# Sixteen mutants of a nanobody against a Thauera connector protein

An arginine, long and positively charged, sits among the leucines and alanines of a helix in the head-tail connector protein from Thauera. That helix formed part of the site for the nanobody (VHH) described here. All structures and binding outcomes were computed, and none was measured.

The target, possibly one domain of the full protein: MSPSLTDLKAFLRVTHDDDDALLTRLMGSALREALAWMDDARLPAVPGPAVEVDLPEDVVQGAFLLVQADYDGDPAKREGYRKAACSLLRPYSKVL

The starting nanobody: QVQLQESGGGLVQPGGSLRLSCAASGSFRAILISGWYRQAPGKQREQVATIVLVGMASYADSVKGRFTISRDNAKNTVYLQMNSLKPEDTAVYYCNAEALISRHDSVDSWGQGTQVTVSS

Backbone model:
């Protein structure tokens, strides 16, 4: 099952709906960054319509941490969240 | 680049339904986030619904429970199912998408808009 906005909000411990649009935009940015870590063989092929990619749970978790880094108002925690995200994403980079 | 083609707009009575479609074409690796915005005359464009690559969606408060955004990845098409339409929903509806072109490059594209008119 694909992660939902409810799943992201539970991860962030957000209990209101006021930031739904913001969180969705942050998730889009997080996915762009997470996909940049993955080698090209795991990205959808380009010459036709894009195909939905079932992302590994670690990549989804990494994206959630990237959202947390940008959403949390504490700059001191931002680097920690980003380091944790990078640790989850690094194994998906193929060494060529 | 990426081209977006909207369809499905029209005239409908209050309480009725419409389904908007937004088909993406061109050269891209993935659609990261896409959605629907609307603009009524004399008003600013507002977000209606968005959906992210993994299926995560969000909605404006004014449409929650009435509108549903969905994707058909095989067709690179995003849909907006609009139920229980109200005169306040009258606007030009625009499709928007951010498409990943390469590992580090993306493009933000807009459709031409489709008119939705809700009146008796």
């Amino acid at each position: 099952m694909s992660p939902s906005l409810t799943d992201l909000k539970a991860f962030l411990r957000v209990t209101h709906d006021d930031d739904d649009a913001l969180l969705t935009r942050l998730m889009g940015s997080a996915l762009r960054e997470a996909l940049a870590w993955m080698d090209d063989a795991r990205l959808p092929a380009v010459p036709g319509p894009a195909v939905e990619v079932d992302l590994p749970e670690d990549v989804v978790q990494g994206a959630f941490l990237l959202v947390q880094a940008d959403y949390d108002g504490d700059p001191a925690k931002r680097e920690g969240y980003r380091k944790a995200a990078c640790s989850l994403l690094r194994p998906y980079s193929k060494v060529l | 680049q990426v081209q977006l083609q909207e369809s499905g707009g029209g005239l409908v009575q209050p309480g009725g339904s419409l389904r908007l479609s937004c088909a993406a074409s061109g050269s891209f690796r993935a659609i990261l986030i896409s959605g629907w915005y609307r603009q009524a005359p004399g008003k600013q464009r507002e977000q209606v619904a968005t959906i992210v690559l993994v299926g995560m969606a969000s909605y404006a408060d004014s449409v929650k429970g009435r509108f549903t955004i969905s994707r058909d990845n095989a067709k690179n098409t995003v849909y907006l199912q609009m139920n229980s339409l109200k005169p306040e929903d009258t606007a030009v509806y625009y499709c928007n998408a951010e498409a990943l072109i390469s590992r580090h490059d993306s493009v933000d594209s807009w459709g031409q808009g489709t008119q939705v008119t809700v009146s008796s």

Residues are numbered sequentially along each chain, without an antibody numbering scheme. In the starting model, the binder's CDR1 and CDR2 lay against target helices around T24, M27, L31 and that arginine, R32, while CDR3 reached the target's A36. A script chose the mutations and applied them to the best design so far, called the parent.

## 1. A57R

Against the starting design, A57R won on predicted affinity. The alanine, in CDR2, had only grazed the target's L5 and T24. Arginine was long enough to form a salt bridge with E52 in a target loop, and the binder's framework residue N73 gained a hydrogen bond to the backbone of target V51. A firmer hold on this loop may explain the gain. A57R was carried forward.

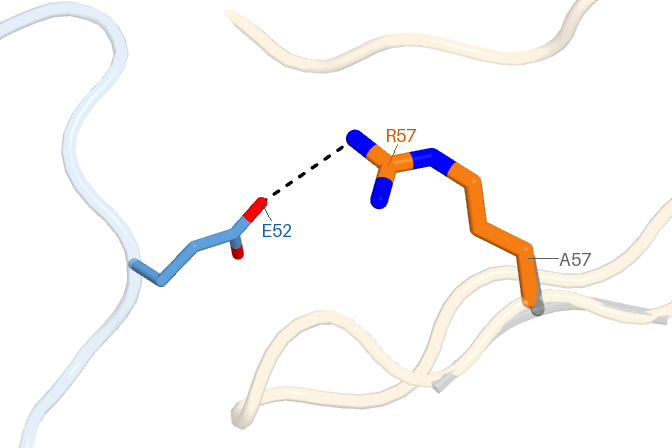
A57R beside target E52, with the old side chain in gray, the new one in orange and target residues in blue. In every panel, a dashed line is a polar contact in that particular model; the text counts only contacts that most of the models share.

## 2. R103K

For R103K, the predicted strength of binding stayed about the same. The CDR3 arginine had packed against target A36 and donated hydrogen bonds to the backbone of A36, W37 and M38. Lysine kept all of this except the bond to W37, while the binder's T50 lost its packing on target T24. Either positive side chain seemed able to serve these backbone carbonyls. The parent was unchanged.

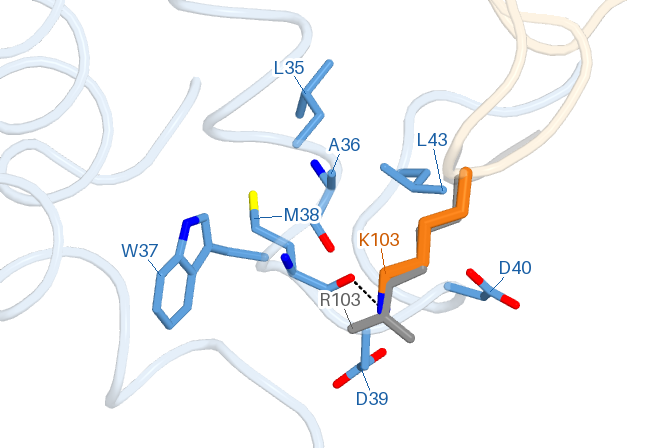
R103K near the target's A36, W37 and M38.

## 3. I33P

With I33P, predicted binding dropped sharply. The CDR1 isoleucine had rested on the target's T24 and R25, and the proline mutant could not be placed on the target with confidence. Proline restricts the backbone and lacks an amide hydrogen, so it may have distorted the loop as well as removing a useful hydrophobic surface. It was discarded.

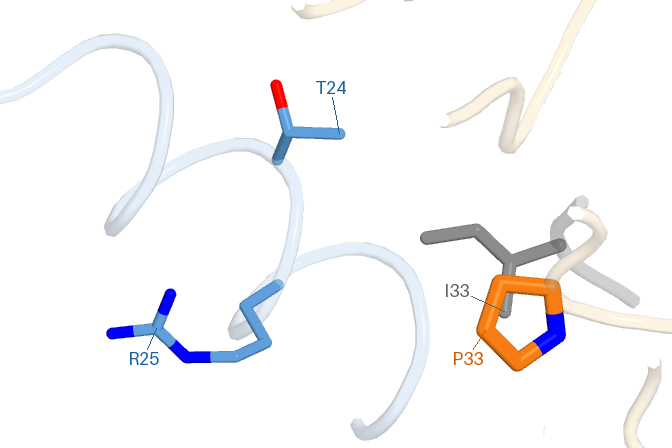
I33P with the target's T24 and R25.

## 4. V52F

The V52F mutant was predicted to associate far less readily than the parent. The CDR2 valine had sat in light contact with the target's T24, M27, G28 and L31, and phenylalanine gave no reliable bound structure. Light contact need not mean spare room: this close to a helix, an aromatic ring probably did not fit. The valine stayed.

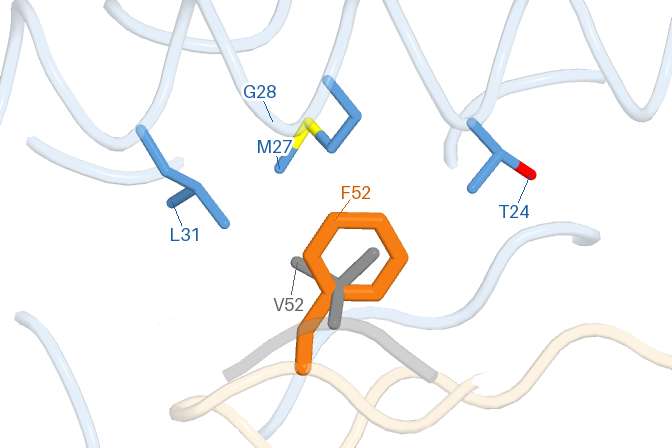
V52F facing the target's T24, M27, G28 and L31.

## 5. A30Y

The predicted change in binding for A30Y was an increase. The CDR1 alanine had made no lasting contact with the target. Tyrosine packed against the target's L43, A50 and V53 and hydrogen-bonded to the backbone of P44. The binder's L53 also gained a backbone hydrogen bond with target V53, although its R29 stopped packing on L43.

Tyrosine plausibly suited this loop because its ring can cover nonpolar side chains while its hydroxyl reaches exposed backbone. The parent now carried A30Y and A57R.

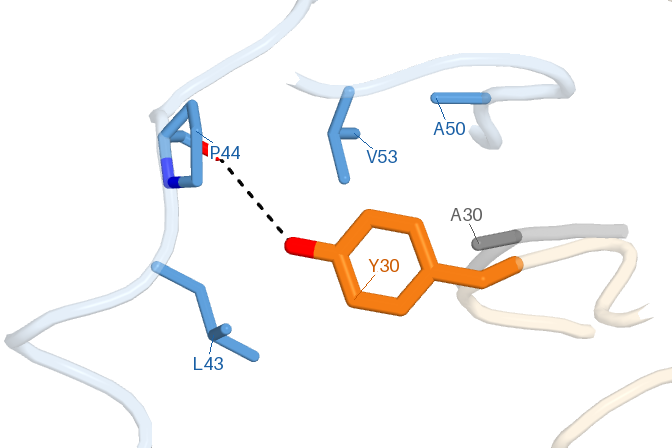
A30Y among the target's L43, P44, A50 and V53.

## 6. Y30S/V52F

Against the parent, Y30S/V52F lost heavily on predicted affinity. The binder's Y30 had held the target loop from L43 to V53, and its V52 had packed on target T24. With both replaced, no dependable complex emerged. V52F had already done similar damage alone, so this mutant said little about the serine. Neither mutation was kept.

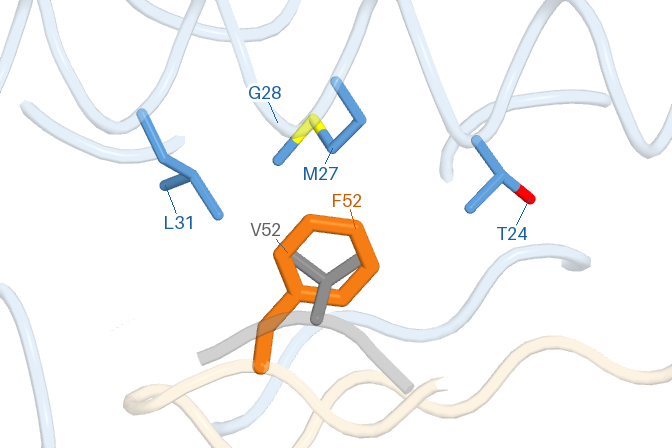
The V52F mutation of this pair, with the target's T24, M27, G28 and L31.

## 7. R29W/H104Y

For R29W/H104Y, the computed strength of binding was roughly unchanged. In CDR1, R29 had formed a salt bridge with target D40 and a backbone hydrogen bond with A50, and tryptophan traded these for packing on L43. In CDR3, tyrosine settled against target A36, which histidine had only brushed. The binder's R103 also gained a hydrogen bond to the backbone of target L35.

The new contacts may have offset the lost ones, but the two mutations could not be judged separately. The parent stood.

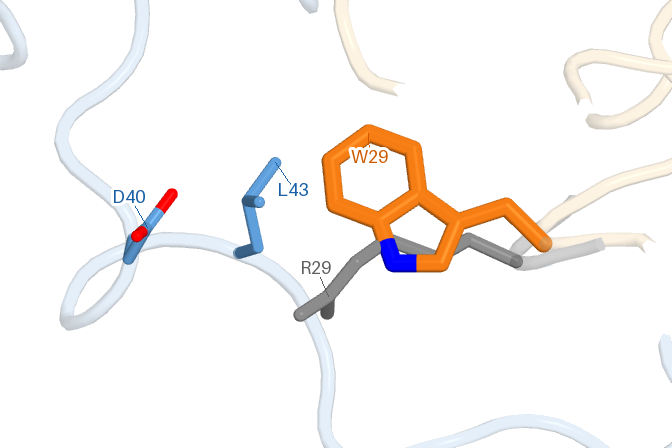
R29W beside the target's D40 and L43.

## 8. Y30D/L32F

Given Y30D/L32F, predicted binding fell. Aspartate gave up the tyrosine's packing and its hydrogen bond to target P44, making only slight contact with L35 and L43. Also in CDR1, phenylalanine kept the leucine's contact with target R32 and added G28.

Other contacts shifted too. The binder's E98 switched its salt bridge from target R32 to R25, and its V52 gained G28, but its I33 left T24 and its L53 lost the backbone bond to V53. A small, charged residue looked a poor match for the nonpolar loop, though L32F may share the blame. The pair was dropped.

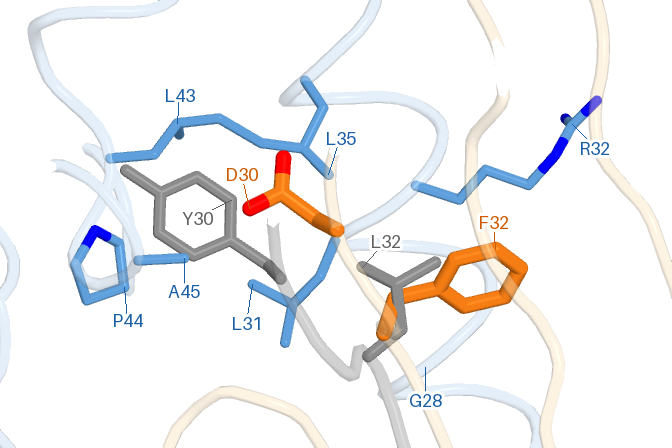
Y30D/L32F with the target's G28, R32, L35, L43 and P44.

## 9. V54F

The V54F mutant was expected to associate about as readily as the parent. The CDR2 valine had packed on the target's P3, L31 and L55, and phenylalanine kept P3 and L31 while exchanging L55 for M27. Several other binder residues gained packing, but L53 and R103 lost hydrogen bonds to the backbone of target V53 and M38, respectively. This hydrophobic patch apparently accepted a larger group without rewarding it, and valine was retained.

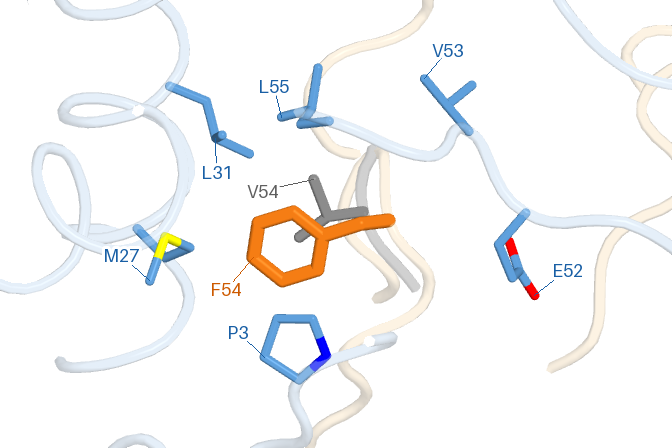
V54F near the target's P3, M27, L31 and L55.

## 10. R57F

The predicted change for R57F was a large decrease in binding. In this parent's model, the binder's R57 no longer showed its salt bridge and merely skimmed target L5, as did the phenylalanine. The only contact lost was the backbone bond between binder L53 and target V53, which V54F had lost without penalty.

The contacts therefore did not explain the result. Arginine's charge may have helped near an acidic target even without a fixed partner. It stayed in place.

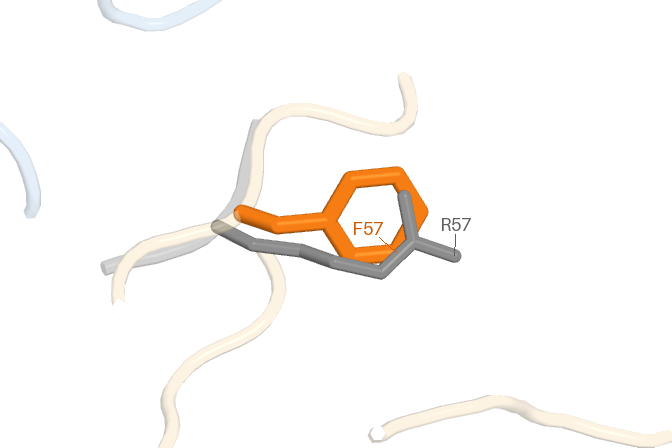
R57F, with no target residue close enough to be drawn.

## 11. V52T/R103K

Against the parent, V52T/R103K came out ahead on predicted affinity. Threonine, close to valine in size but carrying a hydroxyl, packed on target M27 where valine had packed on T24. Lysine preserved the arginine's packing on target A36 and its bonds to the backbone of A36 and M38, and added a salt bridge with D40. The binder's I33 also gained contact with target G28.

R103K alone had been neutral, which hints at a role for V52T. That test used an earlier parent and showed no D40 bridge, however, so the credit belongs to the pair. Both mutations were carried forward.

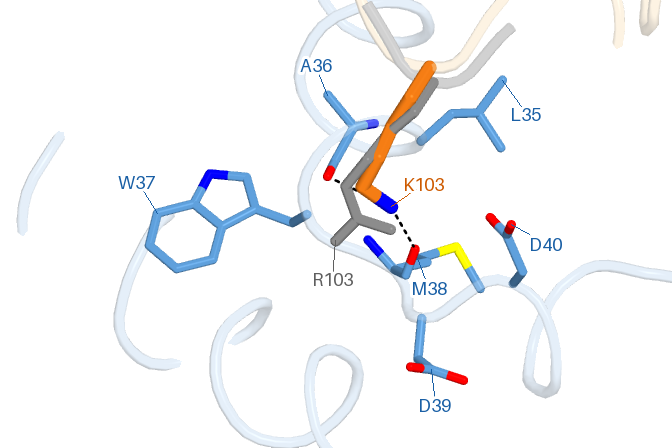
The R103K mutation of this pair, with the target's A36, M38 and D40.

## 12. Y30V/D108Y

For Y30V/D108Y, the predicted strength of binding shrank. The tyrosine had hydrogen-bonded to the backbone of target P44 and packed on V53, whereas valine only packed on P44. Position 108, in CDR3, made no persistent target contact with either side chain. The binder's F28 also lost target P49, and its I33 and Y37 both lost R25.

Valine's shorter reach and missing hydroxyl offer the likelier explanation, although an indirect effect of D108Y could not be excluded. Neither was adopted.

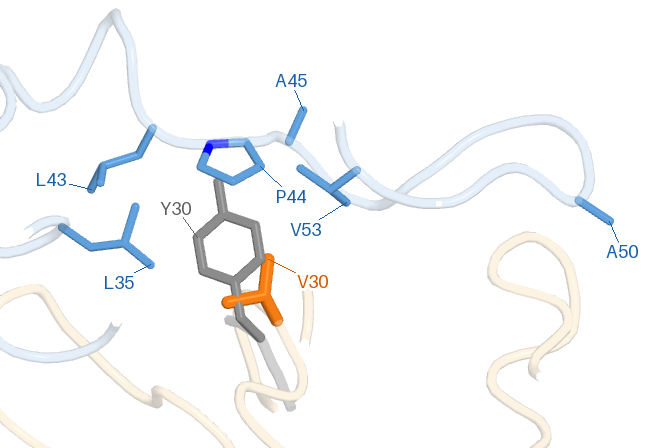
The Y30V mutation of this pair, near the target's P44 and V53.

## 13. L100M

With L100M, modelled binding stayed about level. The CDR3 leucine had packed on the target's R32 and L35. Methionine kept only L35, and the binder's K103 lost its hydrogen bond to the backbone of target A36. A flexible hydrophobic chain seemed an adequate substitute here, but it brought no advantage and the parent remained.

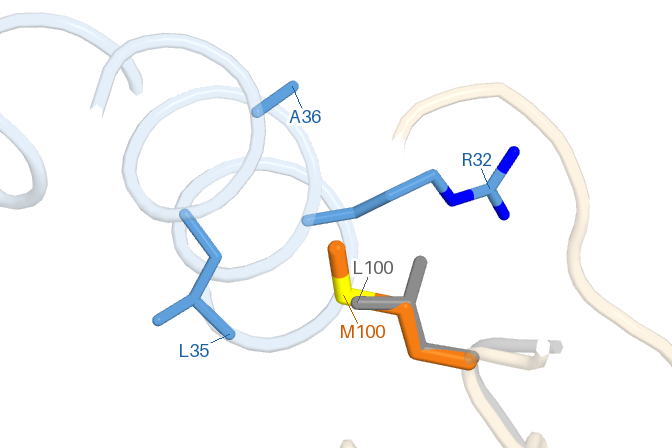
L100M beside the target's R32, L35 and A36.

## 14. K103L/S106D

The K103L/S106D mutant was predicted to associate less readily than the parent. Leucine could make neither the lysine's hydrogen bonds to the backbone of target A36 and M38 nor its salt bridge with D40, and was left only faintly touching the target. Further along CDR3, aspartate replaced the serine's hydrogen bond to target R32 with packing and a salt bridge. The binder's Y30 lost its bond to target P44.

The new salt bridge was not enough. The loss of the lysine's polar contacts probably mattered most, though neither mutation was tested alone. Both were set aside.

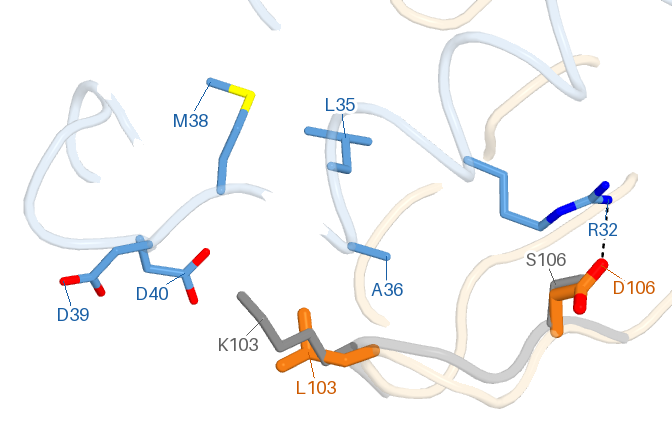
K103L/S106D with the target's R32, A36, M38 and D40.

## 15. V54N

For V54N, the computed change in binding was a decrease. Asparagine lost the valine's packing on the target's P3, L31 and L55, leaving a backbone hydrogen bond to S2. The binder's R57 regained its bridge to target E52, and its Y30 moved from V53 to L43, but its F28 and Y37 lost P49 and R25, respectively.

Valine and phenylalanine had performed alike here, so the patch seemed to care more about nonpolar character than exact size. The valine was kept.

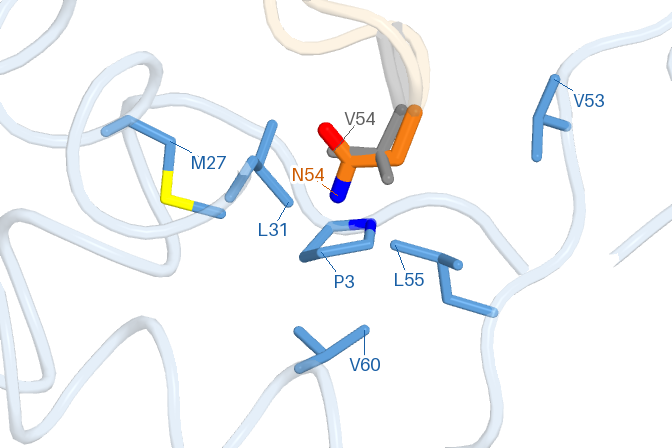
V54N near the target's P3, L31 and L55.

## 16. T52I

Against the parent, T52I lost on predicted affinity. Isoleucine kept the threonine's packing on target M27 and added L31, and the binder's T50 gained packing on T24. Yet the binder's L32 lost target L31, and its I33 and Y37 lost R25. As with phenylalanine, though less severely, extra bulk at position 52 may have pushed neighboring residues off the helix. Threonine stayed.

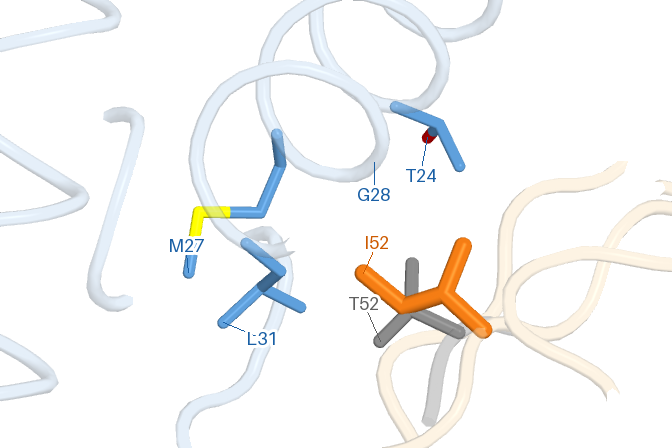
T52I facing the target's T24, M27, G28 and L31.

## The final design

The best design was mutant 11, which carried A30Y, V52T, A57R and R103K. It was predicted to bind far better than the starting nanobody, with a confidently modelled interface.

Its sequence: QVQLQESGGGLVQPGGSLRLSCAASGSFRYILISGWYRQAPGKQREQVATITLVGMRSYADSVKGRFTISRDNAKNTVYLQMNSLKPEDTAVYYCNAEALISKHDSVDSWGQGTQVTVSS

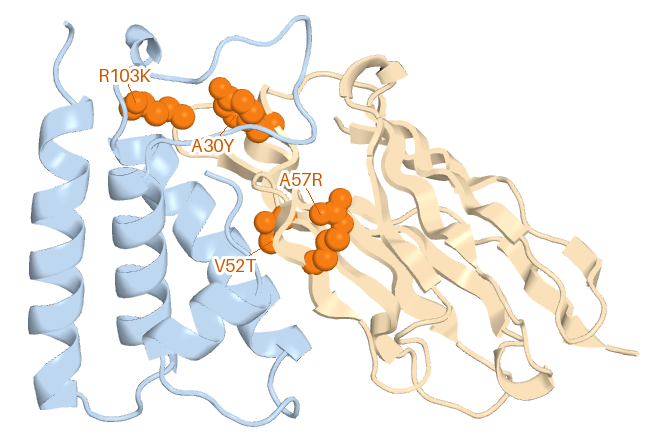
The final complex, with the target in pale blue, the binder in pale orange and the side chains that differ from the start as orange spheres.

## What this target wants

Along the target helix from T24 to L31, the predictions favored a close, mostly nonpolar fit. That meant isoleucine at binder position 33, a small residue such as threonine or valine at 52, and a hydrophobic one at 54 to cover the target's P3 and L31. The binder's M56, never mutated, packed broadly nearby, and leucine or methionine at 100 served to cover target L35.

Around this core, they favored side chains with reach and polar tips. Tyrosine at binder position 30 joined packing on the target loop to a hydrogen bond with the backbone of P44. Lysine or arginine at 103 met the backbone of target A36 and M38, with lysine also reaching D40 in the final design. Arginine was preferred at 57, although its contacts never fully showed why.

The predictions argued against proline at binder position 33, anything bulkier than valine at 52, asparagine at 54 and phenylalanine at 57. Shrinking Y30 or making position 103 nonpolar also looked unfavorable, though those changes were only seen alongside other mutations.